Researcher: The target is a DUF177 domain-containing protein from Pseudomonadota.

Target sequence: MIRMPLTLASWETSGFERTFKEEAATIDPELLPLQQGLSHSDHALGDDLEFVLFDAREEEGRLQIRAGIFYRGIVAGCSCADDPTPIEPVTEYCEVLLRIHRPDGSTEIELL

Starting minibinder: DKELEEMLMKTVGMSEEEMEEYLRRVVEEDLNGDEDMYDAMKWLFKRFKDYSRKLHSRRAKRRALRRHVRILRRLLRGYREKMARLQQ

Predicted starting complex, target first:
Amino acid sequence: MIRMPLTLASWETSGFERTFKEEAATIDPELLPLQQGLSHSDHALGDDLEFVLFDAREEEGRLQIRAGIFYRGIVAGCSCADDPTPIEPVTEYCEVLLRIHRPDGSTEIELL
Amino acid sequence: DKELEEMLMKTVGMSEEEMEEYLRRVVEEDLNGDEDMYDAMKWLFKRFKDYSRKLHSRRAKRRALRRHVRILRRLLRGYREKMARLQQ
Repeated sequence: MIRMPLTLASWETSGFERTFKEEAATIDPELLPLQQGLSHSDHALGDDLEFVLFDAREEEGRLQIRAGIFYRGIVAGCSCADDPTPIEPVTEYCEVLLRIHRPDGSTEIELL
Repeated sequence: DKELEEMLMKTVGMSEEEMEEYLRRVVEEDLNGDEDMYDAMKWLFKRFKDYSRKLHSRRAKRRALRRHVRILRRLLRGYREKMARLQQ
């Protein structure tokens, strides 16, 4: 379960964007749609993320946030067993919609 | 896209500190000093520098450049849409 109570509490304050970015960084990467969002690789890595906020609005008592997620992925290339070419992570980027529900900050995340 | 390509390539020869100062100036001059955009651009450009440095072939370096240009374009489009909404 994803909760973002700090982001919810900061709504309509000057610290909202900073709070969102900081709290989003605490989300378990396995709960983000990183694997589904891959464009250039085969396996998502969750250890090096950066969020960017594009839009936040309130609808029907929920916050709806459009954000970008920068991350990395690994190309699953099976070089021959005797080819030690390193597998270097590649840059990946996807965009998501977060829906944060009152009163506890329960959050759903949808890949865009 | 040629402009974005030149921006990324310019940072390849910079130190990390020089790159961060360069990106700070770009963000201040072109993106209203948006700190979120600065952080995103730092992340993207650092990964490009690190990735490009480890590639041995010119073809692989060009592929990496094209990938990062595409991503940078998407990032900048998102910023422009953000600014358009703030003007409503």

Modeller: All structures and binding effects here are computed predictions, with no experimental measurements behind them.

Researcher: Binder W43 hydrogen-bonds to target D48 and lies against E50, F70, Y71, R72 and T91, while binder L44 touches target F70. What does W43K with L44V do?

Modeller: The pair is predicted to diminish binding, so the start remains the parent, the design to beat. Both residues still reach target F70, and the lysine forms a salt bridge with E50, but that probably cannot replace the broad surface of the tryptophan ring. The valine may also contribute.

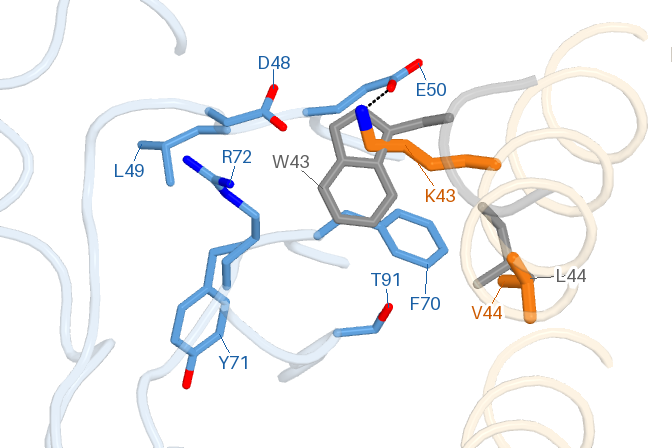
W43K and L44V near target D48, E50 and F70, with old side chains gray, new ones orange and target residues blue. The close-ups each come from a single predicted structure, whose polar contacts are dashed; the discussion ignores those that don't recur across predictions.

Researcher: Binder R67 rests against target H40 and V90, and binder I71 against target F70, T91 and Y93. How does R67G with I71L fare?

Modeller: It is predicted to be very damaging, and the binder cannot be placed reliably on the target. Glycine may loosen the helix and leucine may fit differently, but their effects cannot be separated.

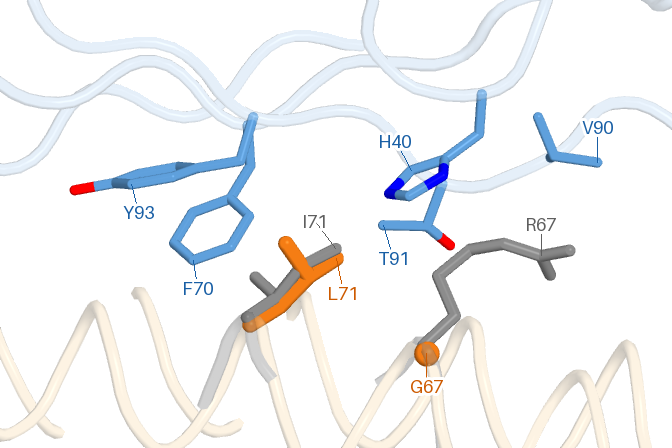
R67G and I71L with target H40, F70, V90, T91 and Y93.

Researcher: What about G78M, where the binder's glycine only grazes target F54?

Modeller: Predicted binding is essentially unchanged, and the parent stays. Methionine reaches target F54 and E95, while binder D36 loses its links to target K21, V52 and L53. The gains and losses may cancel.

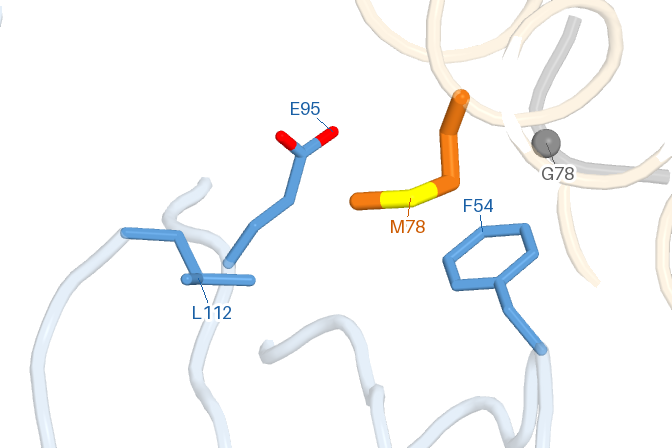
G78M beside target F54 and E95.

Researcher: Binder R85 forms a salt bridge with target D55 and a hydrogen bond to the F54 backbone. What if R85Q accompanies R67A, at the position touching target H40 and V90?

Modeller: That variant is predicted to diminish binding sharply. Alanine keeps only target H40, and glutamine trades the old interactions for a hydrogen bond to target R57. Losing either arginine could be responsible.

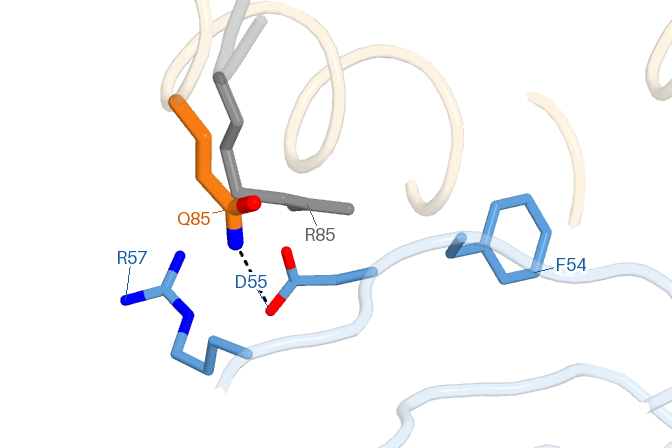
R85Q near target F54, D55 and R57.

Researcher: And L44R with R67K, changing the binder's contacts with target F70 and with H40 and V90?

Modeller: Together they are predicted to be severely damaging. The binder sits differently, with its R44 against target S39 and its K67 making no lasting contact. A charge may be unwelcome beside target F70, though the lysine could matter too.

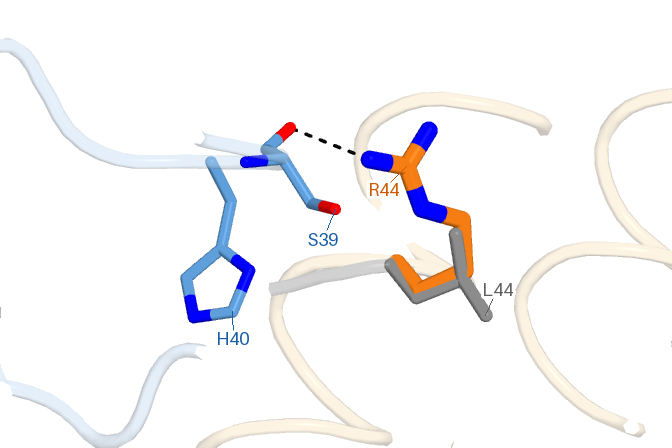
L44R near target S39 and H40, with the old binder laid onto the new pose.

Researcher: How does L44I alone affect that contact with target F70?

Modeller: It is predicted to boost binding, and this variant becomes the parent. Isoleucine still touches target F70, while binder R59 gains a salt bridge to target D82 and binder A60 meets target D83. The altered branching may subtly reseat the binder.

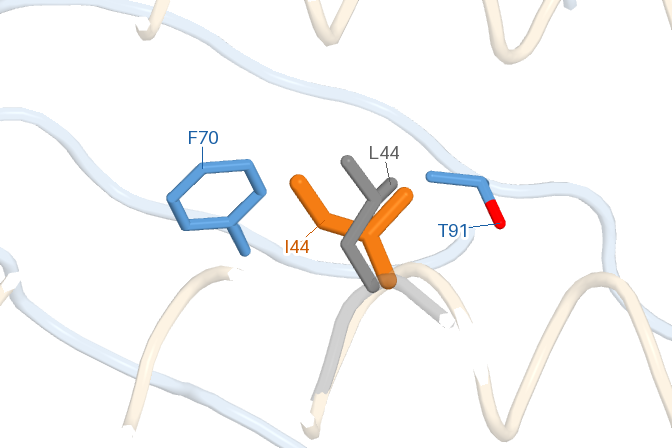
L44I beside target F70 and T91.

Researcher: Binder R47 pairs with the negative charge of target D48. What happens with R47M?

Modeller: The replacement is predicted to diminish binding greatly. Methionine leans on target R72 but cannot form the salt bridge, which likely explains much of the loss. The bridge from binder R59 to target D82 also disappears.

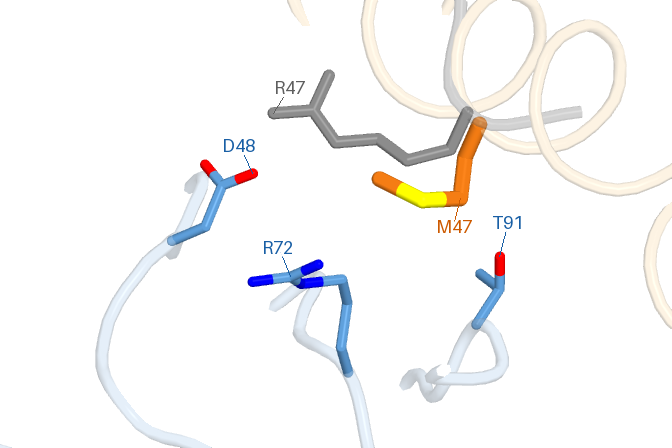
R47M near target D48 and R72.

Researcher: Binder D36 has a salt bridge to target K21, touches V52 and hydrogen-bonds to the L53 backbone. What is the prediction for D36V?

Modeller: It is predicted to be highly damaging. Valine only skims target E17, V52 and L53, and binder W43 loses hold of target D48. The carboxylate seems to provide an anchor that a nonpolar group cannot.

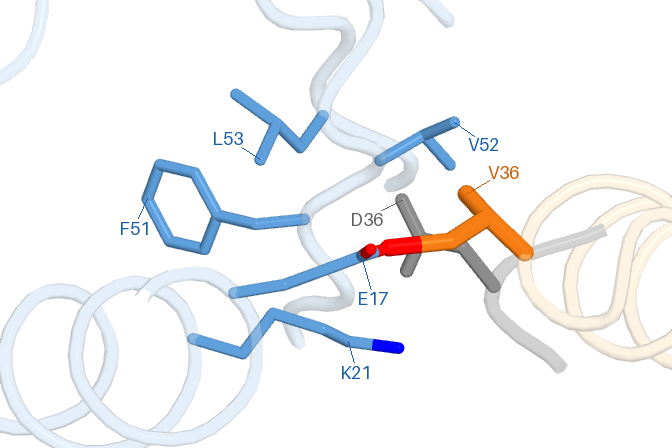
D36V with target E17, K21, V52 and L53.

Researcher: What does W43L do on its own, replacing the binder ring that spans target D48, F70 and their neighbours?

Modeller: This is predicted to diminish binding. Leucine retains only target E50 and F70 and cannot hydrogen-bond to D48. Lysine covered a similarly reduced patch, suggesting that the site suits a broad ring with a hydrogen-bond donor.

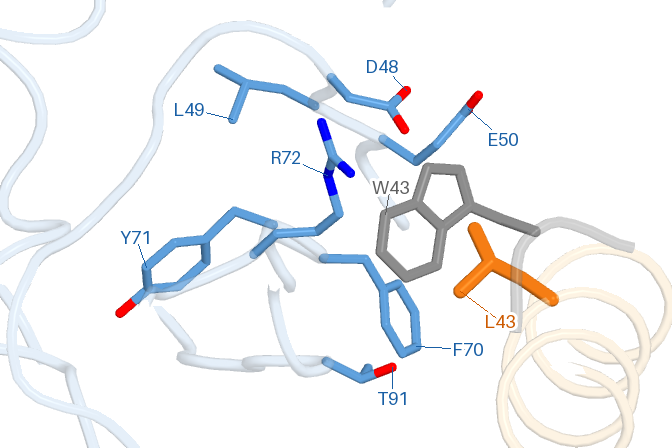
W43L among target D48, E50, F70, Y71, R72 and T91.

Researcher: Binder R70 just brushes target H40. How does R70K compare with the parent?

Modeller: It is predicted to be damaging. Lysine finds no stable partner, and binder A60 leaves target D83. These small contact changes do not clearly explain the result.

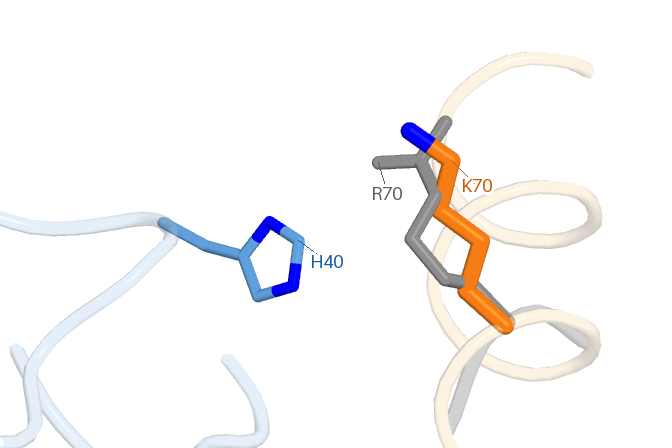
R70K near target H40.

Researcher: And K82R, where the binder's lysine lies along target F54?

Modeller: Arginine there is predicted to diminish binding. It keeps target F54 and adds a salt bridge to E17 and a hydrogen bond to the L53 backbone, so the contacts do not account for the decline.

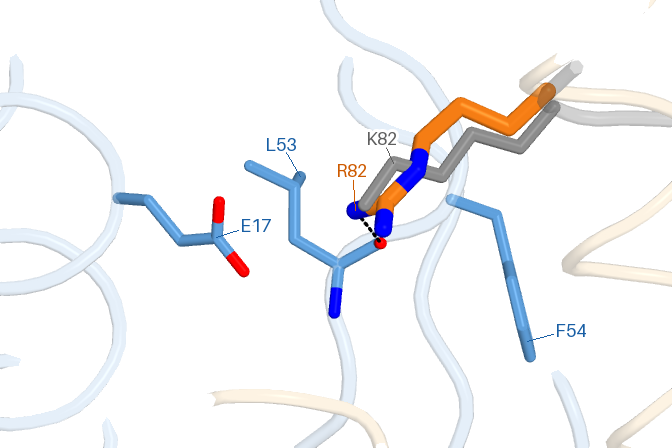
K82R with target E17, L53 and F54.

Researcher: Binder Y79 makes only glancing contact with target F54. What follows from Y79L?

Modeller: The variant is predicted to be strongly damaging. Leucine settles against target F54, but binder D36, D39 and A40 lose interactions with target L53, K21 and F70, respectively. Tyrosine may help hold the binder's helices in position.

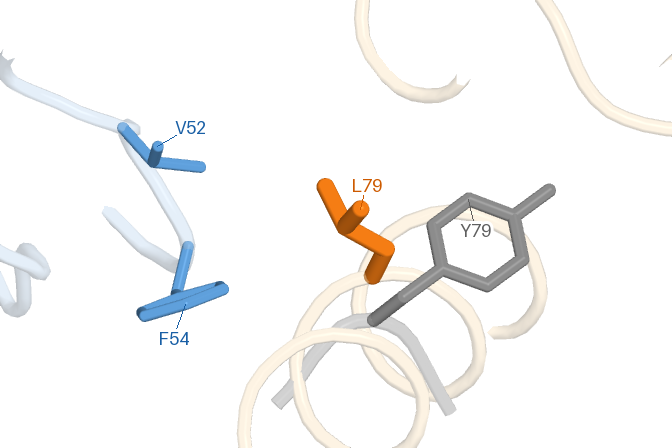
Y79L beside target V52 and F54.

Researcher: Binder R63 has no persistent target contact in the parent. What does R63K do?

Modeller: It is predicted to diminish binding substantially, and no dependable binding arrangement emerges. The charge is conserved, so arginine's reach or hydrogen bonding may matter, but the parent's contacts offer no explanation.

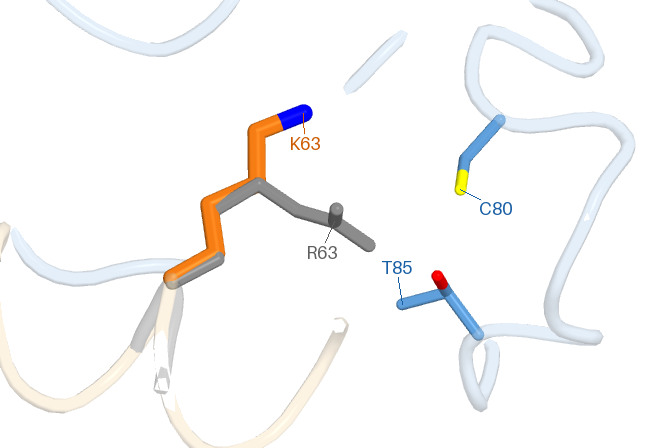
R63K near target C80 and T85, with the variant laid onto the earlier design's pose.

Researcher: Binder D39 bridges to target K21 near the like-charged E50, and binder L75 touches target V52, F54 and F70. How about D39E with L75F?

Modeller: The combination is predicted to be tolerated without a gain, so it is not kept. Phenylalanine adds target Y93, but glutamate hardly reaches K21, and binder R85 loses its bridge to target D55. These changes may offset each other.

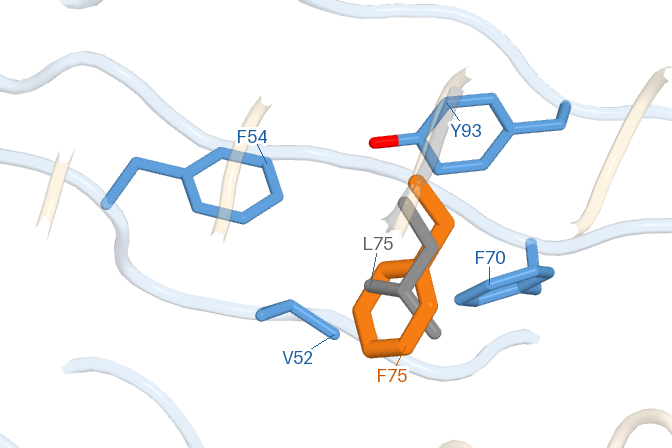
L75F among target V52, F54, F70 and Y93.

Researcher: What happens with R85G, at the binder arginine that pairs with target D55 and sits near target R57?

Modeller: That replacement is predicted to be damaging. Glycine maintains no contact with the target. The salt bridge probably outweighs any repulsion from target R57, and glycine may also fray the helix end.

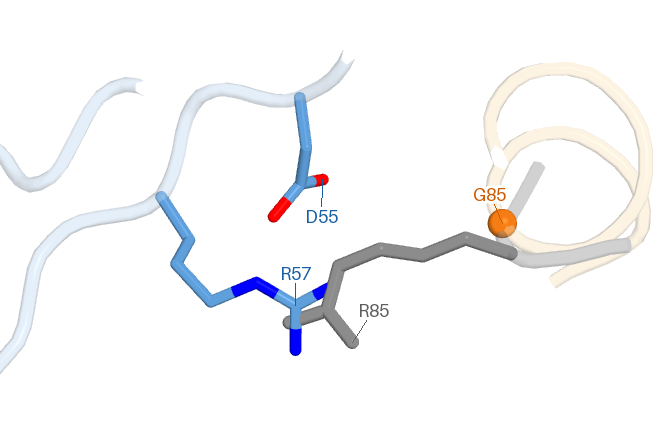
R85G near target D55 and R57.

Researcher: Neither D30 nor K49 of the binder consistently touches the target. How does D30E with K49R fare?

Modeller: The pair is predicted to be advantageous and joins L44I in the parent. Neither new residue engages the target, and binder R59 and A60 lose interactions with target D82 and D83, so contacts do not explain the gain. Better helix stability is possible, but neither replacement can be credited alone.

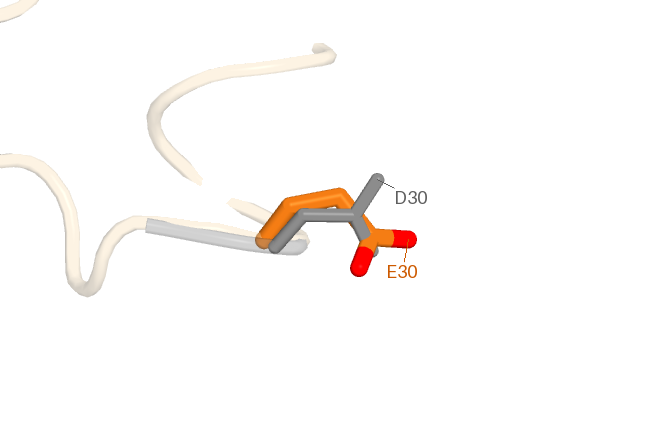
D30E, with no target residue close enough to be drawn.

Researcher: Binder D34 sits in a loop near the like-charged target E17, and binder G78 grazes target F54. What about D34N with G78V?

Modeller: This variant is predicted to diminish binding markedly. Asparagine has no lasting partner and valine meets target F54, while binder A40 loses target F70 and binder I71 and R74 lose interactions with target Y93. Since methionine is tolerated at 78, bulk alone is an unlikely cause; valine's branching or the loop change may be responsible.

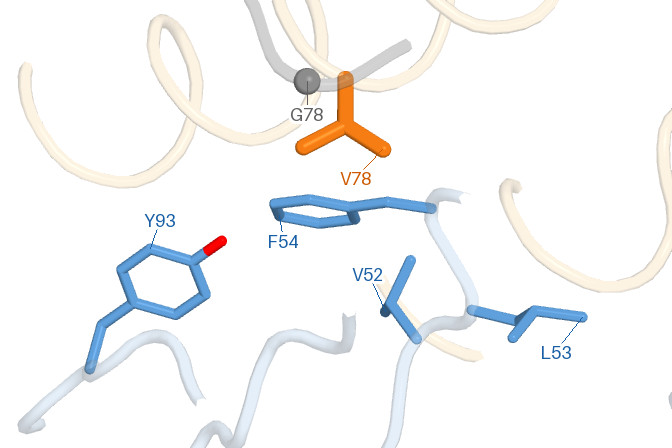
G78V near target V52, F54 and Y93.

Researcher: What does L75F do by itself, where the binder's leucine meets target V52, F54 and F70?

Modeller: It is predicted to be tolerated, with binding about level, and the parent keeps leucine. The ring preserves those contacts and adds target Y93. Apparently either hydrophobic side chain covers this patch adequately.

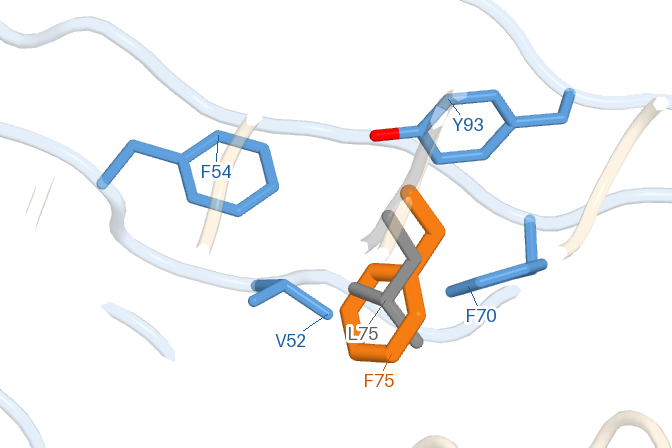
L75F with target V52, F54, F70 and Y93.

Researcher: The parent's I44 touches target F70. What happens with I44L, which restores the starting residue?

Modeller: The reversal is predicted to boost binding and is kept. Leucine touches target F70 as isoleucine does, so the contacts give no reason. Because the opposite replacement is favored before D30E and K49R, the preference may depend on the surrounding sequence or reflect variation in the predictions.

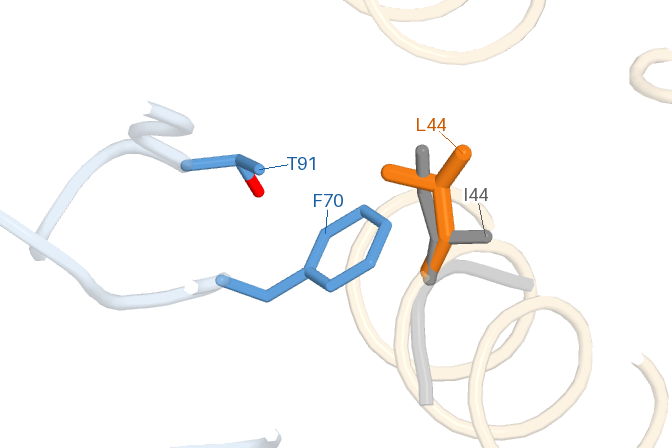
I44L beside target F70 and T91.

Researcher: Which design is best overall?

Modeller: That last variant, which differs from the start only by D30E and K49R and is predicted to bind far better.

Its sequence: DKELEEMLMKTVGMSEEEMEEYLRRVVEEELNGDEDMYDAMKWLFKRFRDYSRKLHSRRAKRRALRRHVRILRRLLRGYREKMARLQQ

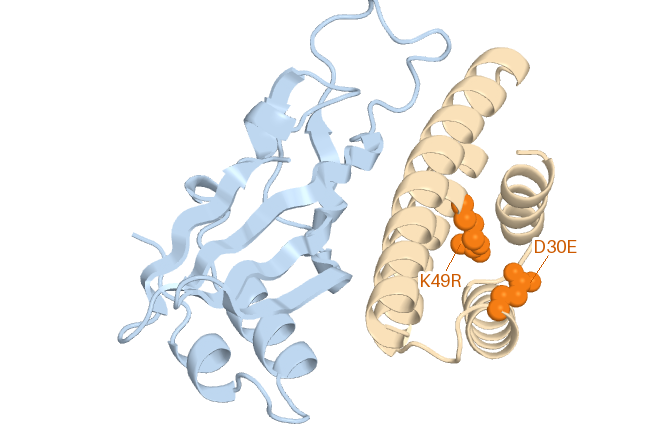
The final complex, with the target pale blue, the binder pale orange and the D30E and K49R side chains as orange spheres.

Researcher: What does this target want from a binder?

Modeller: The predictions favor a hydrophobic centre over target V52, F54, F70 and Y93. On the binder, that means tryptophan at 43, leucine or isoleucine at 44, and leucine or phenylalanine at 75, alongside A40 and I71. Around it they favor complementary charges: binder D36 for target K21, binder R47 for target D48, and binder R85 for target D55. Away from the interface, they favor binder E30 and R49 together.

They also favor keeping binder R63, R70, Y79 and K82, and probably R67, which is only ever replaced alongside another residue. The changes to avoid are shrinking the tryptophan, removing those paired charges, and assuming that lysine and arginine are interchangeable. Extra contacts alone are no assurance of better predicted binding.